A minibinder against a TF-B3 domain-containing protein from Eutrema salsugineum

The starting design is a helical minibinder of 94 residues. It lays its first two helices against a loop of the target, a TF-B3 domain-containing protein from Eutrema salsugineum, and reaches the nearby strands with its first and third.

Target sequence: MAQDQEHNQDEELNLELGLALYDPWVIKKTLYDSDVSQQGRLNLPRQDFEDFIIPEMAGDLVQNLGNGVKVKALVVDEEEHIVTFKRKSNGSYILCAGWSAIVKANNFQTNDLIGFCWVNSSDRFYLQRIN

Starting design: SVMAVYGLARSLIEAYARIVKAGGGASKEDLEEFERSLEVVKKVLKSEKGRKLVQEALNMLSKKEAEVFMGILEENKVPIPEDVLLAYEEKMAQ

Structure prediction before any mutation:
């Protein structure tokens, strides 16, 4: 009984330690005051998105980013939202319509570290506060 | 967590893709990442909890990604548990 409990705990610790070096968050963004403000937009790191997000997205979505596209955003273990994802004329990326609802529902604050990835099997962002 | 196992699967797939693209000139860094990721997958597959996490991560992968992942395991003679194989087959049948 006690030996079985120790063995199971060792197996779970081994699994946790082995997985500790892996996460899907190809983008990690620290939220600034402007990202949680009443303006309701999130500024996104351009190069990281060009490198890791855009290549995973369907071509028709990418073609329409200049005008903005509605995409799903799942906050892990919370709720799915619809946001507008847009490439601005200067080449930077933002989330706008729908972002303030995510901030409010999850009580995101300045200095929170948020992880992002795009999961192409379901055509949506996944995100999580990871600090 | 499922997200960690998904991340593990992605790391393995991406390291594999870089190694294949390099055509025999793969960097030491890519080879080490591939071996490390593969060893962690082997450990994950040893427990019931880990197998369930792999099943969930397979559903997050695209069909193409899942095919590459399972192909990597097969090429490297990693035993594939029956429950993981069934989940893969069910995904591919969709």

On the binder's first helix, M3 packs against target P24, W25, V76 and Y126, and Y6 against P24 and V119. Binder A4, V5 and L8 gather around target L19, while L8, S11, S37 and V40 surround target Y22. Binder M60 rests on the target's strands. At the edge, binder R10 forms a salt bridge with target E56, which also has binder E14 and E65 nearby.

Every structure here, and every gain, loss or tie, comes from calculation rather than measurement. Each design is made from the template, the best design so far, and compared with it.

R36I/N59H/M60L is predicted to bind worse than the start. In the template, binder R36 and N59 only graze target Y22 and S121, whereas M60 packs on V119 and Y126 and makes a backbone hydrogen bond to S121. Branched leucine may fit there less well than flexible methionine, but the design has no reliable pose to check.

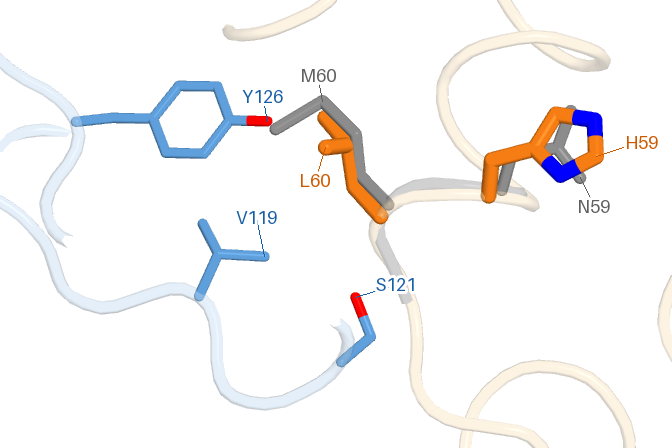
Binder M60L and N59H near target V119, S121 and Y126, with old side chains gray, new ones orange and target residues blue. Throughout, dashed lines are the polar contacts of just the one model drawn; some don't hold up in repeat predictions, and the text doesn't count them.

With E33R/L61Y, predicted affinity falls sharply. Binder E33 and L61 are peripheral, just brushing target Y22 and S121, and the new complex cannot be placed with confidence. Those slight contacts do not explain so large a loss.

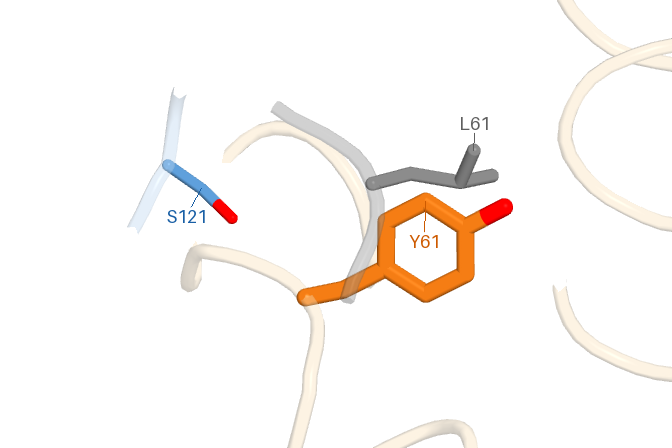
Binder L61Y beside target S121.

M3F/E65Y is strongly disfavored by the calculation, and no dependable pose emerges. Removing binder E65 should ease repulsion with target E56, so suspicion falls more on M3F. Methionine can bend among target P24, W25, V76 and Y126, where a rigid ring may not fit.

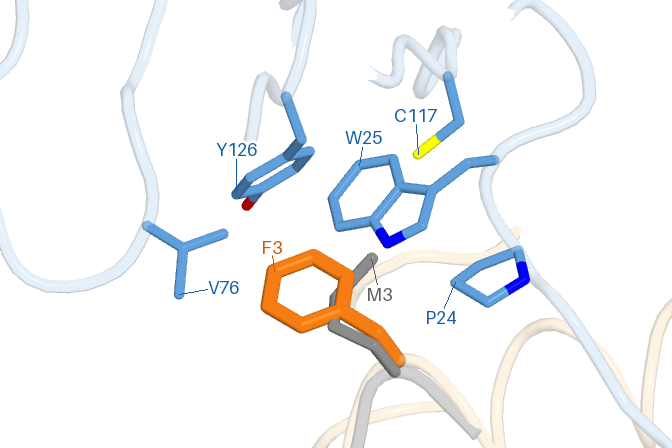
Binder M3F among target P24, W25, V76, C117 and Y126.

For A4V/L61T the predicted effect is negative. Binder A4 packs on target L19, and L61 skims S121. Valine branches close to the backbone and suits a helix less well than alanine, which could matter, but the binding mode is uncertain and either mutation may be responsible.

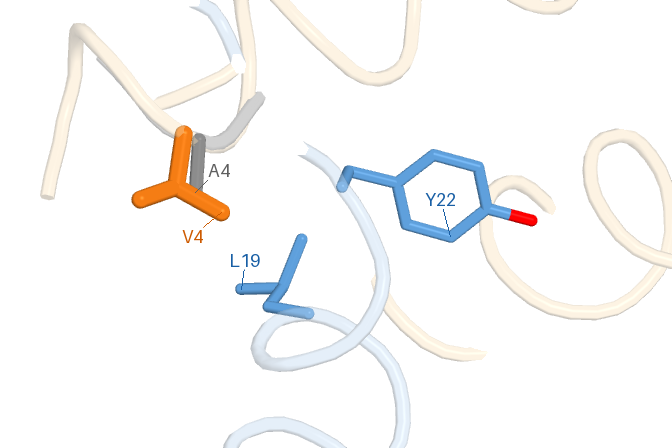
Binder A4V beside target L19 and Y22.

Predicted binding is much weaker for S37L/M60K, which finds no settled position on the target. Binder S37 hydrogen-bonds to and packs against target Y22, and leucine may crowd that ring. Lysine at 60 would bring a charge onto the greasy surface of target V119 and Y126.

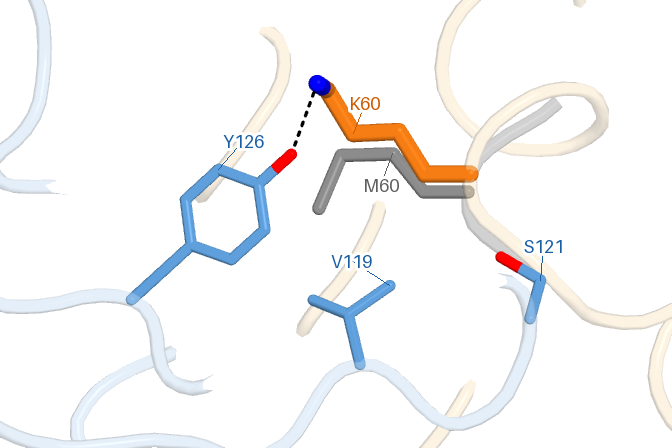
Binder M60K against target V119, S121 and Y126.

R10K/E65K is predicted to bind worse. On paper it looks reasonable: binder position 10 keeps the positive charge that pairs with target E56, and position 65 turns from repelling that residue to attracting it. With no trustworthy pose, the loss goes unexplained.

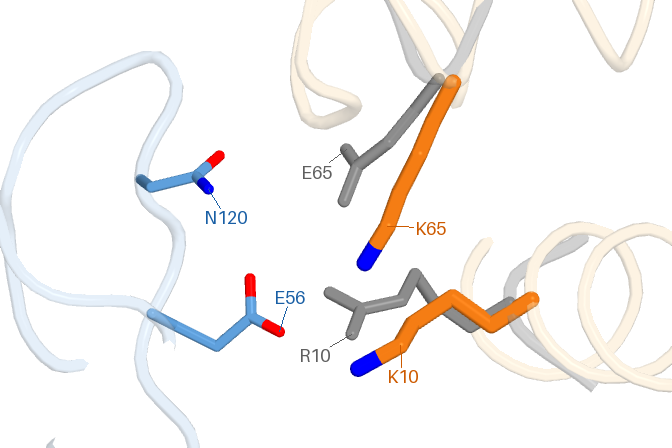
Binder E65K and R10K with target E56 and N120.

A4G/L8I brings a steep fall in predicted affinity, and its placement is unresolved. Binder A4 and L8 both cover target L19, and L8 also meets Y22. Glycine removes a packing methyl and tends to loosen a helix, while isoleucine changes the shape offered to the loop, so both could contribute.

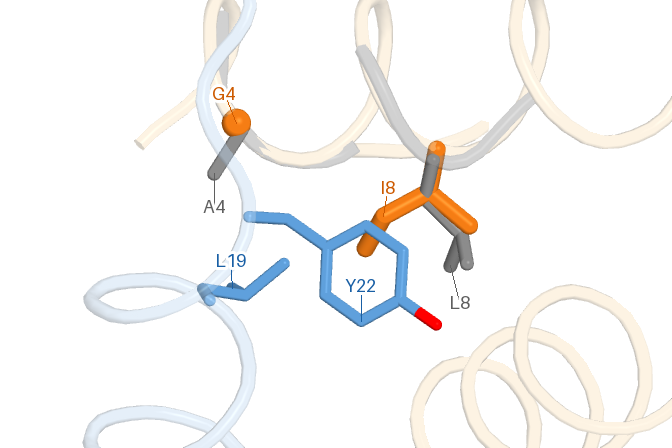
Binder L8I and A4G next to target L19 and Y22.

The calculation heavily disfavors Y6R/R10E/N59D and gives it no firm pose. Binder Y6 trades the ring that packs on target P24 and V119 for a charged chain, and R10E would turn the salt bridge with target E56 into a repulsion. Either seems a likelier cause than the change at N59, which hardly reaches target S121.

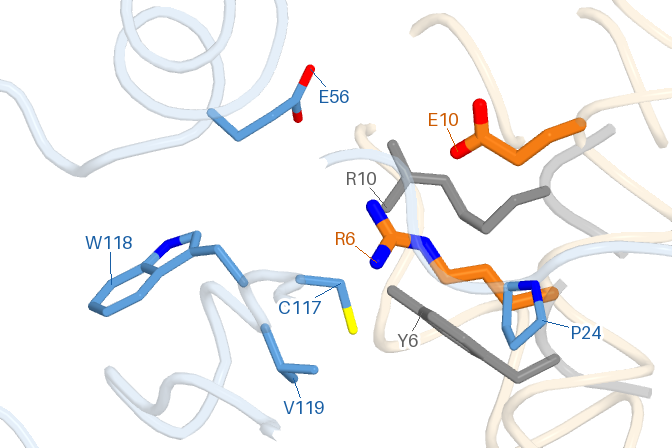
Binder Y6R and R10E with target P24, E56, C117, W118 and V119.

A4R/E14N is predicted to bind better. Where binder A4 packed only on target L19, arginine lies along L19 and A20 and hydrogen-bonds to the backbone of A20 and Y22. Meanwhile E14N removes a negative charge near target E56, and the asparagine makes no lasting contact. Both a better grip on the loop and less repulsion are plausible. This design becomes the template.

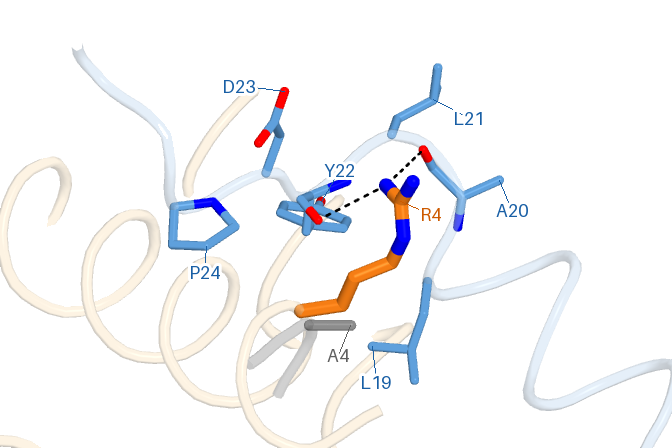
Binder A4R along the target loop from L19 to P24.

S1N/S37G leaves predicted affinity about the same. Binder position 1 grazes target L19 with either residue. Glycine at 37 gives up the serine's hydrogen bonds and packing with target Y22, which suggests that these are dispensable. The template stays as it is.

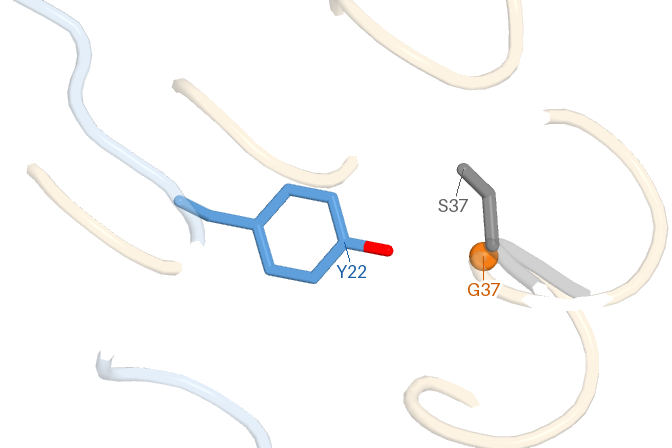
Binder S37G beside target Y22.

With L8N/R10K, predicted binding is weaker. Binder N8 still packs on target L19 and Y22, K10 keeps the salt bridge with target E56, and binder N59 even gains a backbone hydrogen bond to S121. The contacts alone do not account for the loss, but a polar amide is probably a poor substitute for leucine against two largely nonpolar side chains.

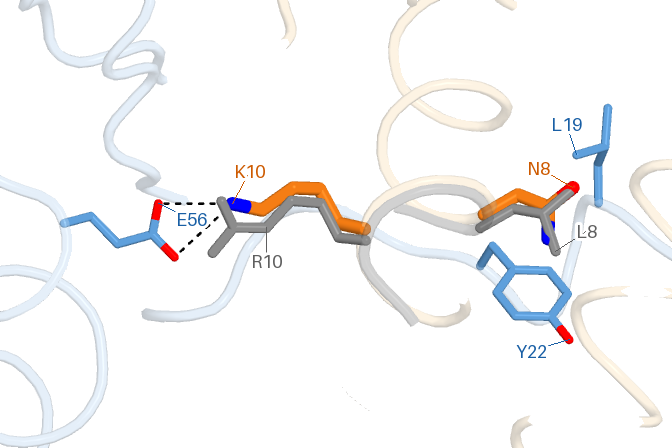
Binder L8N and R10K with target L19, Y22 and E56.

The predicted effect of L8D/E33K/S62N is strongly negative, with no credible pose. In this template binder E33 has no stable contact, and S62 only skirts target N120 and S121. The likeliest cause is aspartate at 8, which would press a charge against target L19 and Y22.

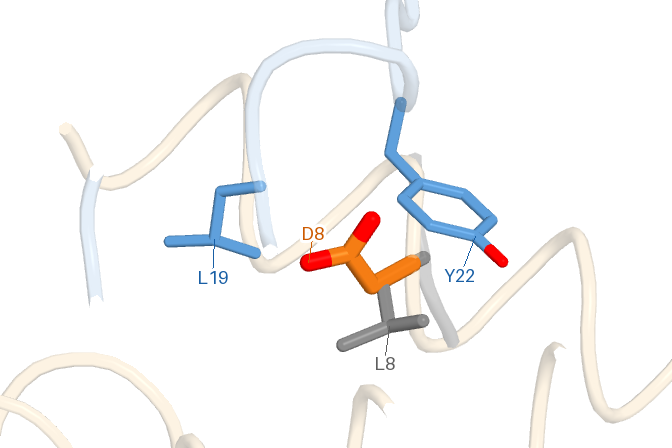
Binder L8D near target L19 and Y22, with the variant laid onto the earlier design's pose.

S47T/S62G is essentially neutral in the calculation and is not carried forward. Binder S47 lightly touches target E11 and L15, and threonine keeps just the touch on L15. Position 62 stays at the fringe of target N120 and S121. These loop positions seem to contribute little.

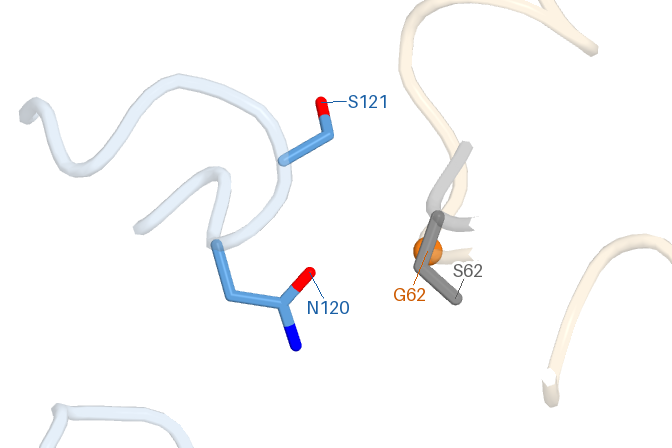
Binder S62G near target N120 and S121.

L8H/V44M/M60F is predicted to bind far worse, and its pose is indeterminate. It alters hydrophobic contacts on three binder helices at once: L8 on target L19 and Y22, V44 on L15 and L19, and M60 on V119 and Y126. Histidine is more polar and the other replacements are bulkier, but their effects cannot be separated.

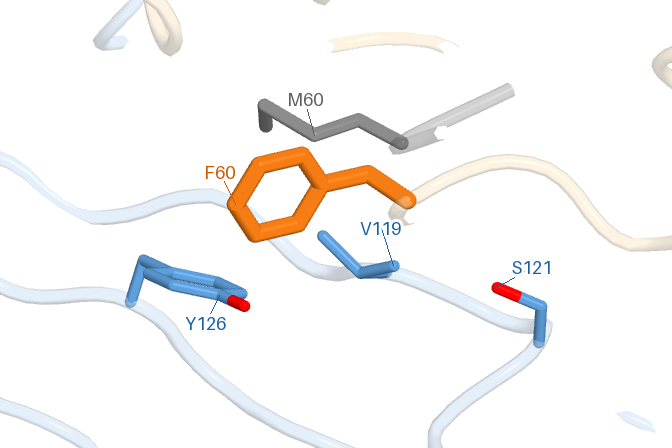
Binder M60F against target V119, S121 and Y126.

Predicted affinity drops a long way with V44W/M60S, again without a convincing pose. Tryptophan may be too large for the place binder V44 occupies against target L15 and L19, while serine at 60 is probably too short and polar to cover target V119 and Y126.

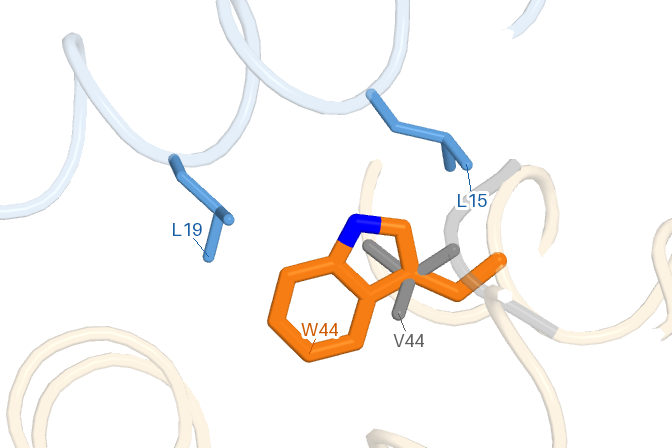
Binder V44W beside target L15 and L19.

G7A/R10K/E56K is strongly favored by the calculation. Binder G7 scarcely reached target Y22 and P24, whereas alanine packs on both, probably filling a small gap and steadying the helix. K10 now only brushes target E56, so that salt bridge appears unnecessary. The binder's own residue 56 makes no steady contact as glutamate or lysine, though its charge reversal may suit this acidic target. Alanine offers the clearest explanation, without being tested alone, and all three mutations enter the template.

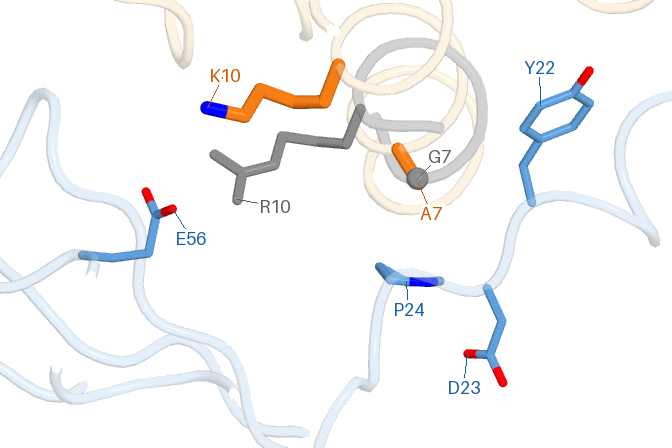
Binder G7A and R10K with target Y22, D23, P24 and E56.

For R4W/S37A the predicted effect is positive. Binder position 4 gives up arginine's hydrogen bonds to the loop backbone, but tryptophan spreads across target N14, L19, A20, Y22, D23 and P24. Binder A37 loses the serine hydroxyl yet keeps its packing and backbone hydrogen bond with Y22. Elsewhere, binder K43 now packs on target L17 and hydrogen-bonds to the E16 backbone, M60 recovers contact with V119, and V44 leaves L15. The broad ring plausibly drives the gain, though the two mutations are not separated. Both are kept.

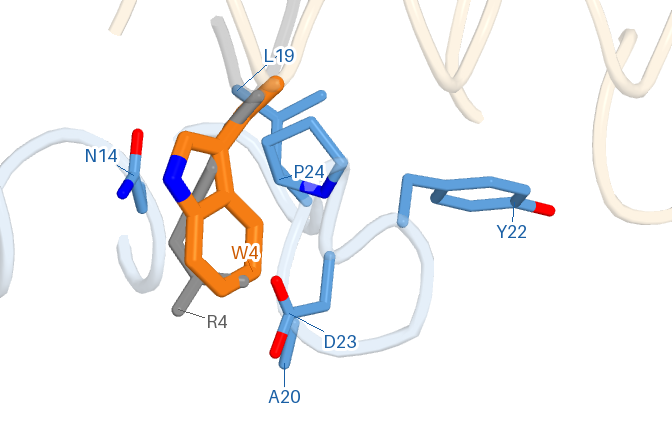
Binder R4W against target N14, L19, A20, Y22, D23 and P24.

This design is the best of the run. It differs from the start by A4W/G7A/R10K/E14N/S37A/E56K, has a confidently modelled interface, and is predicted to bind far better.

Final design: SVMWVYALAKSLINAYARIVKAGGGASKEDLEEFERALEVVKKVLKSEKGRKLVQKALNMLSKKEAEVFMGILEENKVPIPEDVLLAYEEKMAQ

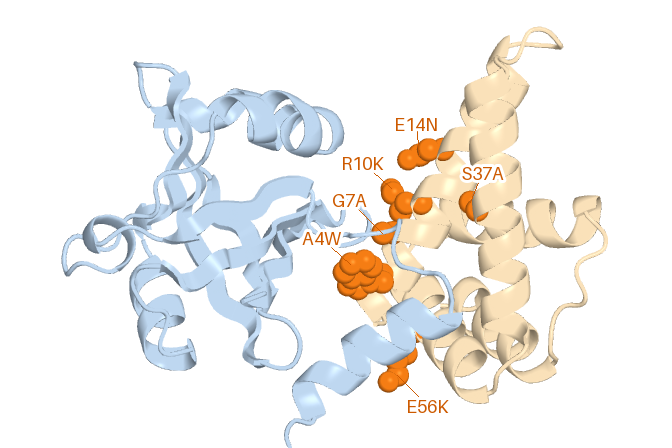
The whole final complex, with the target pale blue, the binder pale orange and side chains that differ from the start as orange spheres.

What the predictions favor on this target is close, mostly nonpolar packing around its loop from L19 to P24. The binder's first helix carries most of it. Position 4 does best with a large side chain that can lie along the loop, arginine or, apparently better, tryptophan. Position 7 suits alanine against target Y22 and P24, and position 8 suits leucine against L19 and Y22, with V5, S11 and V40 alongside. Position 37 can be small and does not need a hydroxyl. Toward the target's strands, the favored designs keep M3, Y6 and M60.

The predictions argue against polar or charged residues at binder positions 6, 8 and 60, and against extra bulk at 3, 37 and 44. Every design that replaces L8 or M60 is predicted to bind worse, even with a similar hydrophobic residue. Near target E56, shedding the acid at binder position 14 accompanies a predicted gain, but a firm salt bridge seems optional. All these mutations come in combinations, so each preference for a single position remains an inference.